Student: The target is a fructose-bisphosphate aldolase from a Deltaproteobacteria bacterium, with this sequence: MIVGSIEEAIRLGADGVSVHINLGNENEHAMLEDLGAVGEECRRWLMPLLVMVYVRGLNVEQPVSDKAIAHAVRVAWELGADVIKTAAPKDLEVLEQLASYCPVPIVIAGGGKVKDVREFLERVSGWIGAGARGVAIGRNVFQDRSPVSFLKAVCSIVHEGLSGTEAYQRYLDLAE

The starting minibinder is: MVTLRKADGRVIEVDDDDVSIIVIRLPGRPMVFFSIKRPDEDDTAYSLTLRDEDGDTVTLSTYALRRNGITAFRIVEV

Backbone model:
Amino acid sequence: MIVGSIEEAIRLGADGVSVHINLGNENEHAMLEDLGAVGEECRRWLMPLLVMVYVRGLNVEQPVSDKAIAHAVRVAWELGADVIKTAAPKDLEVLEQLASYCPVPIVIAGGGKVKDVREFLERVSGWIGAGARGVAIGRNVFQDRSPVSFLKAVCSIVHEGLSGTEAYQRYLDLAE
Amino acid sequence: MVTLRKADGRVIEVDDDDVSIIVIRLPGRPMVFFSIKRPDEDDTAYSLTLRDEDGDTVTLSTYALRRNGITAFRIVEV
């Protein structure tokens, strides 16, 4: 039961809960109803809710448009998300607009492995500069030669406000 | 593949695409944590250790409670 799950997360000392949502698939209506109930329970128990929203399904063009990403963010926010993780819009101006009108933090998924560490850190800097409040990294950190140094460089951008170039220098210094 | 250690000491490997480290800044609160896309249905803690060649490490931990598509998580400092 959804209600029991939120209360149980509190008893376990969780700092928050997360859900994945796929818009554009056959189960969208039922998924949105379930998310609405989760959002209401999170609000009742003051449990932060992270919504990881993706657009995919039989009726969704690929690659996903910036318009579809913006719609996904709107849906997650309206259903009670306290933080929204979504794919990077192709156009940074779209991210700027999303960040300016969305009342909750947006976290950008880092996507596939980028061979050039400097290039990836510049992307992170661009997302943060456009108003994203964080990033979610997987392949880029796990497949890096120096994953601790990589994570610390990303943190320098997100937490300390360094530029991509400054963070890359820190990465190089830490990875020596 | 990413190696995770469970609270009972068991070690599992999961796909790179099934684990994300989230780096976020909320007002006055820098945070780092990780999420697991498909945790076991048992309520358990997971830890993830990143290691550089010079011996530097970072260990992140999370709780995973998977019920009705919901995952609970804990925030650690880096």

Where do they meet?

Tutor: Binder residues 21 to 25 pair with the target strand from Arg133 to Ile137, and binder residues 71 to 73 with the strand from Asp15 to Ser18. Other binder side chains cover target Phe142 and the helix from Pro147 to His159. All structures and binding outcomes here come from modelling, not measurement.

Each variant alters the template, the best design so far. Swaps are in the binder, and the partners they touch belong to the target.

Student: What does Arg67Asn/Phe73Gln do?

Tutor: Arg67 grazes Ser5, while Phe73 pairs with the backbone of Asp15 and Gly16 and lies against residues 16 to 18. Predicted binding is unchanged. Asn67 has no stable partner, but Gln73 keeps the pairing and hydrogen-bonds to Ser18, so the ring seems dispensable.

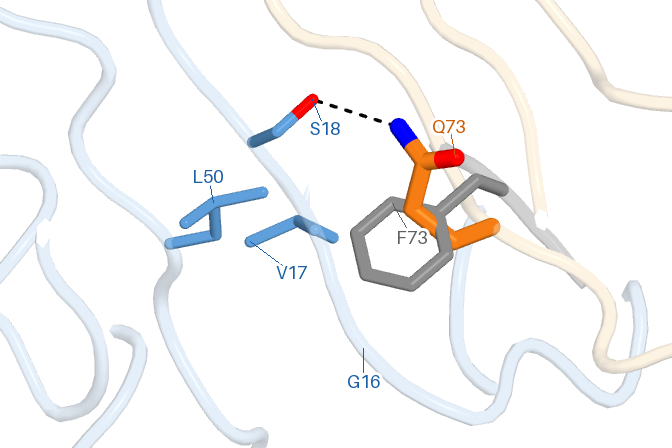
Phe73Gln beside target Gly16, Val17 and Ser18, with the old side chain gray, the new one orange and the target blue. Dashes in these pictures mark polar contacts in a single prediction; a bond that most other predictions lack is treated as absent in the text.

Student: And Leu50Tyr/Ile75Arg?

Tutor: Leu50 sits against Phe142, Pro147 and Leu151; Ile75 touches Asp15 and bonds to it through the backbone. Predicted binding is sharply reduced. Tyr50 loses Leu151, and Arg75 keeps only the backbone bond. The ring may fit this hydrophobic patch poorly, though either swap could be responsible.

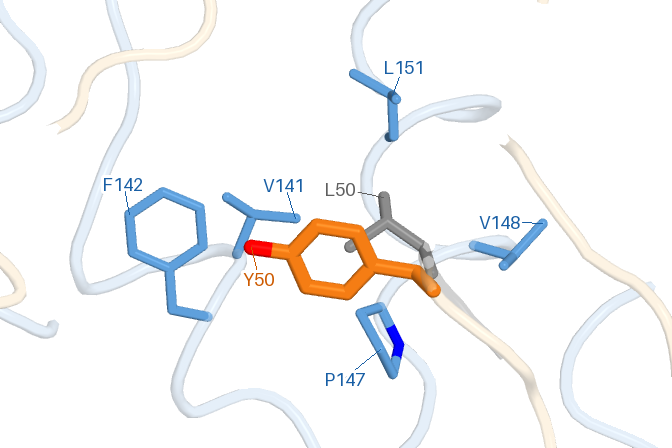
Leu50Tyr among target Phe142, Pro147 and Leu151.

Student: What about Pro27Arg/Ile75Thr?

Tutor: Pro27, in a loop, only brushes Arg133, and Ile75 again rests on Asp15. This variant outperforms in silico and becomes the template. Arg27 forms a salt bridge with Asp82, Thr75 keeps the backbone bond, and binder Arg29 pairs with Asp15. Matching these acidic residues plausibly helps, but neither swap is tested alone.

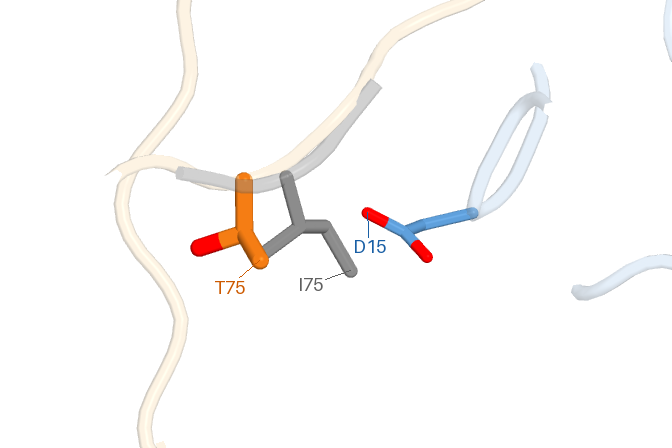
Ile75Thr next to target Asp15.

Student: How does Asp52Glu/Asp56Phe compare?

Tutor: Asp52 hydrogen-bonds to Ser149 and the backbone of Val148 and Ser149; Asp56 touches Val148 and forms a salt bridge with Lys152. Predicted binding holds steady. Glu52 preserves those hydrogen bonds, as suits an acid at a helix's start. Phe56 keeps Val148 without the bridge, which appears optional.

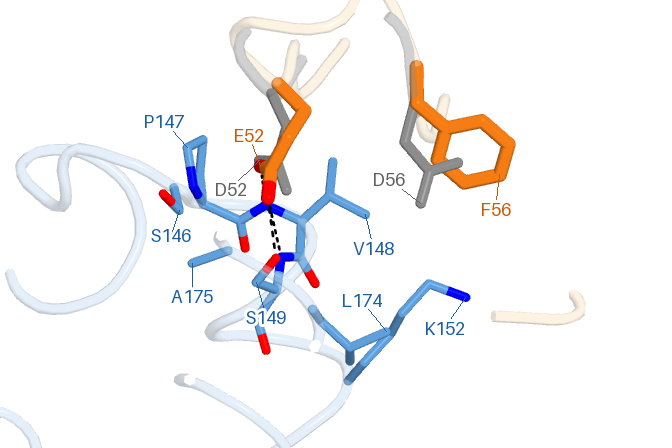
Asp52Glu/Asp56Phe near target Val148, Ser149 and Lys152.

Student: Next is Ser35Asn/Arg67Tyr.

Tutor: Ser35 touches Met52, and Arg67 now touches Met1. The variant ties with the template in silico. Both contacts persist, and Asn35 adds a hydrogen bond to Ser18, perhaps merely replacing one to water.

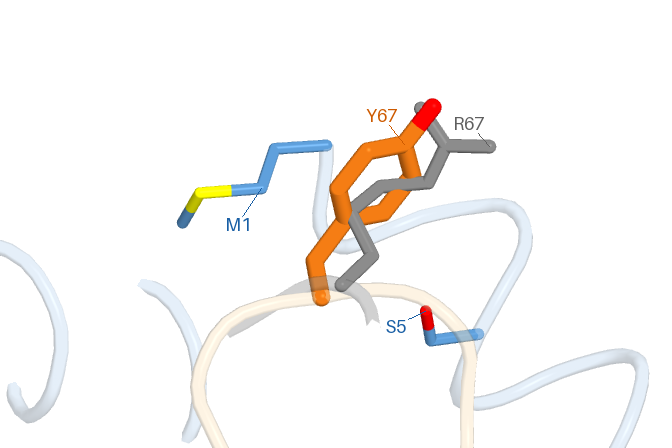
Arg67Tyr near target Met1 and Ser5.

Student: What happens with Asp16Pro/Leu50Lys?

Tutor: Asp16 touches Arg139 and Phe142 and hydrogen-bonds to Gln143; Leu50 occupies its hydrophobic patch. Predicted binding is about the same. Pro16 keeps only Arg139, while the binder's Asp15 gains a salt bridge there. Lys50 loses Leu151 just as tyrosine does, so that loss alone cannot explain the earlier drop. A flexible chain may fit more easily than a ring.

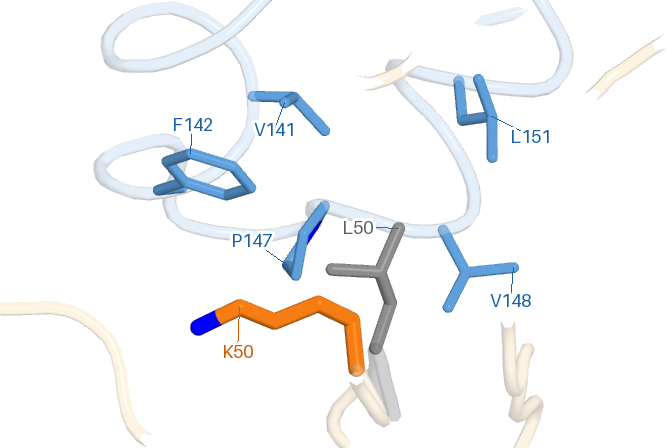
Leu50Lys beside target Phe142, Pro147 and Leu151.

Student: And Val23Leu/Arg67Glu?

Tutor: Val23 pairs with the Val135 backbone and nestles against Val154, Cys155, Val158 and His159; Arg67 lies on Met1. Predicted binding stays level. Leu23 gives up His159 but reaches Val135, Ile137 and Leu151, and Glu67 bonds to the Met1 backbone. The hydrophobic pocket apparently accepts leucine without rewarding its size.

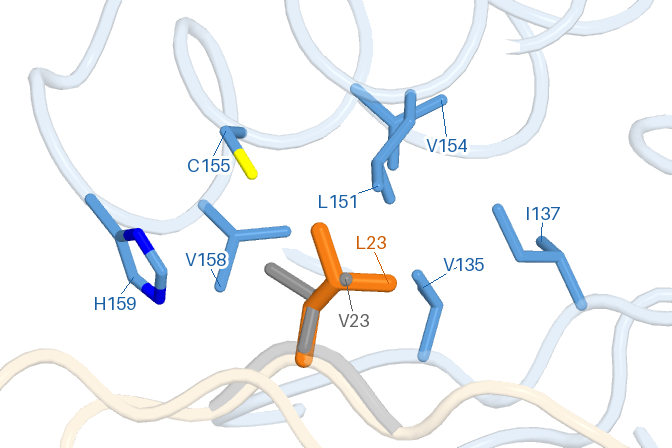
Val23Leu among target Ile137, Leu151, Val154 and Val158.

Student: What of Ser35Asp/Arg67Glu?

Tutor: The originals touch Met52 and Met1, respectively. Predicted binding is again unchanged. Both contacts remain, and Asp35 hydrogen-bonds to Ser18 and His20. Position 67 seems indifferent even to charge reversal.

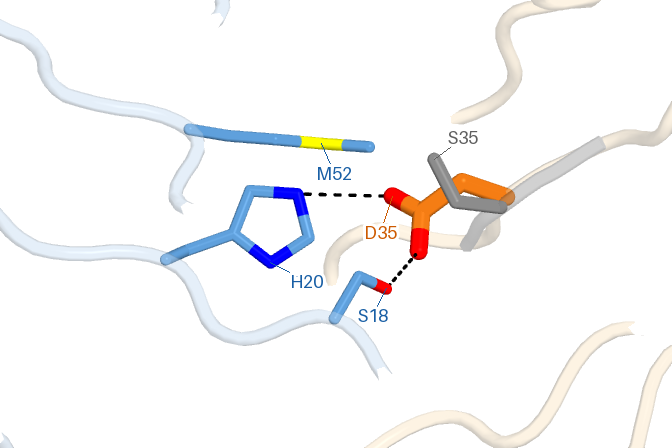
Ser35Asp with target Ser18, His20 and Met52.

Student: How does Ile24Asn/Met31Thr fare?

Tutor: Ile24 lies against Val83, Val107, Arg133 and Gly134, and Met31 against Asp15; both backbones bond to His159. The variant performs like the template in silico. Those bonds survive, but of the side-chain contacts only Asn24's with Val107 remains. Binder Leu26 and Arg27 pick up Pro48, possibly compensating.

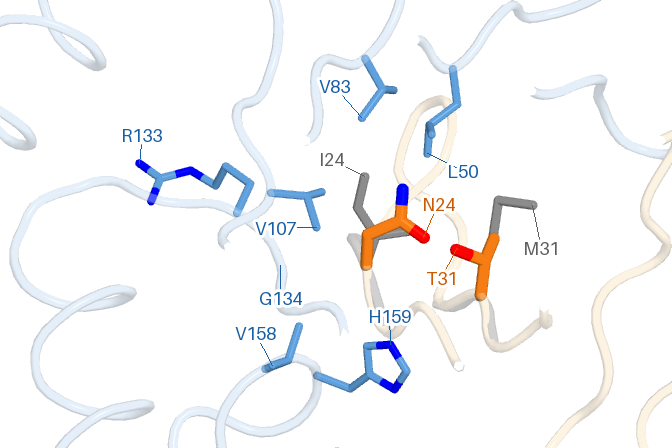
Ile24Asn/Met31Thr near target Val107, Arg133 and His159.

Student: Then Asp17Asn/Lys37Met?

Tutor: Asp17 forms a salt bridge with Arg139, and Lys37 touches His20. Predicted binding does not shift. Asn17 hydrogen-bonds to Arg139, and Met37 adds Tyr54, so a neutral partner may suffice for that arginine.

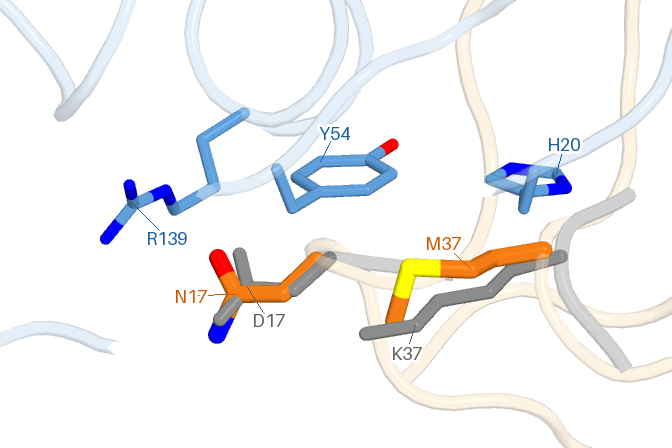
Asp17Asn/Lys37Met with target Arg139, His20 and Tyr54.

Student: What about Val23Lys/Thr71Val?

Tutor: Val23 fills its pocket, while Thr71 pairs with the Ser18 backbone and makes a further hydrogen bond to that residue. This variant underperforms badly in silico. Both backbone pairings hold, but Lys23 loses Val154 and His159, and Val71 loses the extra bond. Placing a charge among hydrophobic residues is a likely cost, although the missing hydroxyl may contribute.

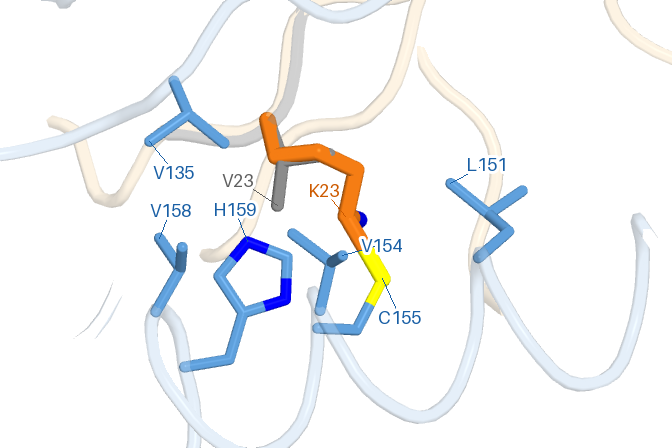
Val23Lys among target Leu151, Cys155 and Val158.

Student: And Val23Met/Ile24Gln?

Tutor: Val23 faces the helix, and Ile24 faces Val83, Val107, Arg133 and Gly134. Predicted binding is reduced. Met23 reaches the same residues as leucine, Gln24 loses Arg133 and Gly134, and binder Arg25 loses its backbone pairing with Arg133. That pairing also disappears harmlessly with Asn24, so contacts leave the drop unexplained; two longer side chains may simply fit less well.

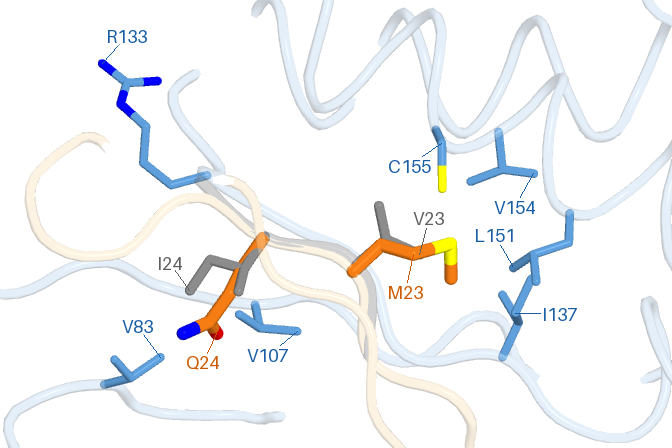
Val23Met/Ile24Gln between target Val83, Val107, Leu151 and Val154.

Student: What does Arg51Leu/Asn68Asp do?

Tutor: Arg51 skims Pro147 and Val148, and Asn68 skims Ile2. Predicted binding is essentially unaffected. Leu51 stays marginal and Asp68 has no lasting contact, suggesting that both lie outside the interface core.

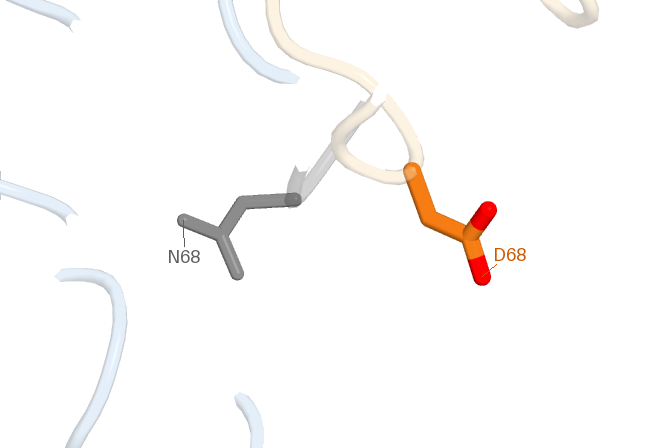
Asn68Asp, with the old binder laid onto the new pose and no target residue close enough to draw.

Student: How about Lys37Thr/Thr75Ser?

Tutor: Lys37 touches His20, and Thr75 bonds to Asp15 through its backbone. The variant matches the template in silico. Thr37 lets go of the target, evidently at little cost, while Ser75 keeps a bond that needs no particular side chain.

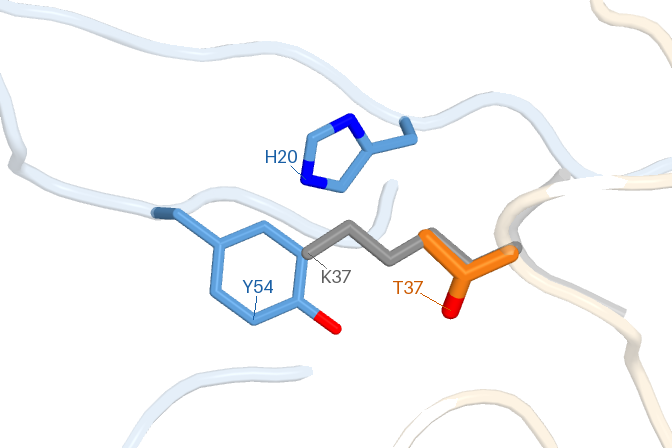
Lys37Thr near target His20 and Tyr54.

Student: And Ile24Val/Asp52Leu?

Tutor: Ile24 covers the patch around Val107, and Asp52 caps the helix at Val148 and Ser149. Here predicted binding is reduced. Val24 loses only Val83, but Leu52 loses all the capping hydrogen bonds, and binder Asp56 loses its Lys152 bridge. Since Asn24 gives up more contact without penalty, the cap is the likelier cause.

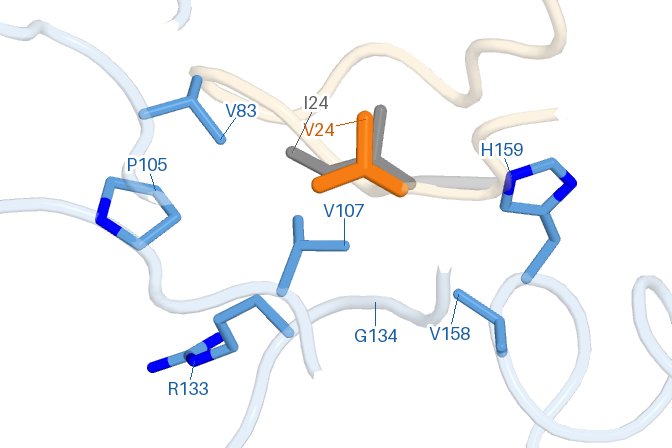
Ile24Val near target Val83, Val107 and Arg133.

Student: What comes of Ile24Asp/Met31Ala?

Tutor: Ile24 touches Val83, Val107, Arg133 and Gly134, Met31 touches Asp15, and both backbones bond to His159. Predicted binding is improved, making this the template. Asp24 keeps Val107 and the His159 bond and gains a salt bridge with Arg133. Ala31 nearly withdraws, while binder Leu26 reaches Asp15 and Pro48. The similar but uncharged Asn24 brings no gain, which points to the charge pair, though Ala31 may share the credit.

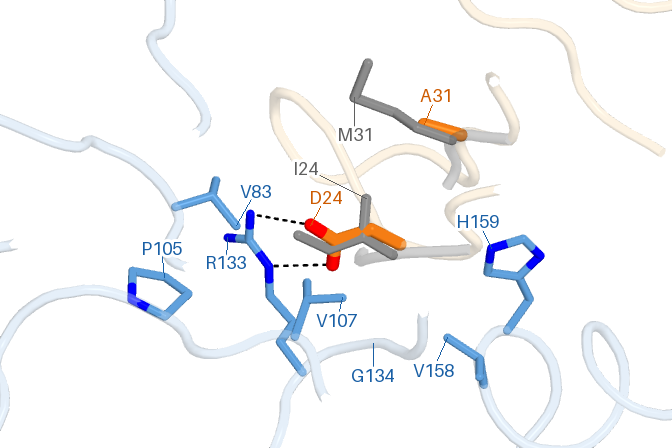
Ile24Asp/Met31Ala near target Val107, Arg133 and His159.

Student: And Val19Leu/Arg25Tyr?

Tutor: The binder's Val19 rests on Phe142; Arg25 bonds to Arg133 through its backbone and both touches and hydrogen-bonds to His159. The variant underperforms in silico. Leu19 keeps Phe142, while Tyr25 bonds to the Val158 backbone instead. Arg25's hydrogen bonds and Asp24's salt bridge are gone, so disruption around Arg133 is a plausible cause, though Leu19 cannot be cleared.

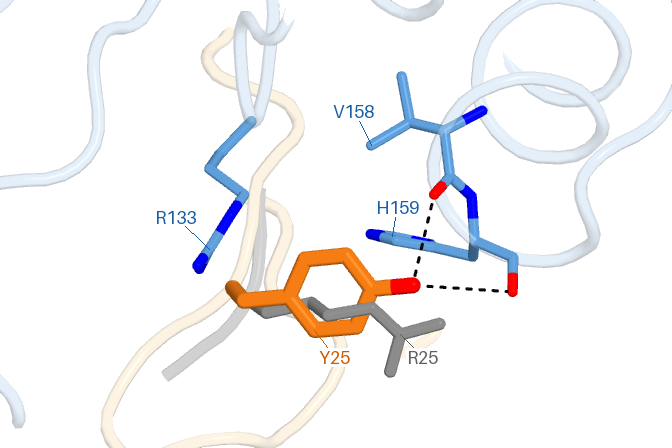
Arg25Tyr beside target Arg133, Val158 and His159.

Student: Which design comes out best overall?

Tutor: It carries Ile24Asp/Pro27Arg/Met31Ala/Ile75Thr, and its predicted binding is greatly improved over the start, with a confidently modelled interface. Its sequence is: MVTLRKADGRVIEVDDDDVSIIVDRLRGRPAVFFSIKRPDEDDTAYSLTLRDEDGDTVTLSTYALRRNGITAFRTVEV

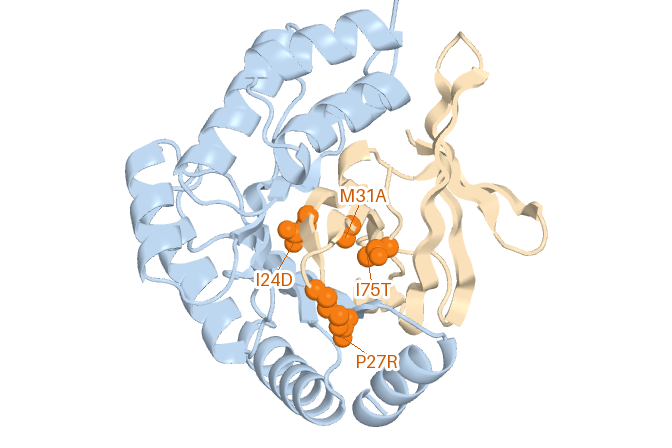
The final complex, with the target pale blue, the binder pale orange and the changed side chains as orange spheres.

Student: So what does this target want from a binder?

Tutor: The predictions favor keeping both strand pairings, through binder positions 21 to 23 and 71 to 73, with hydrophobic cover over target Phe142. Position 23 suits valine or leucine, and position 52 aspartate or glutamate to cap the target helix. The best design has aspartate at 24 facing target Arg133, arginine at 25 and 27, and small residues at 31 and 75. Binder positions 35, 37, 51, 67 and 68 look permissive.

The predictions argue against lysine at 23, the longer Met23/Gln24 pair, leucine at 52, Tyr50 with Arg75, and Leu19 with Tyr25. Each warning rests on a double swap, so blame on any single residue remains an inference.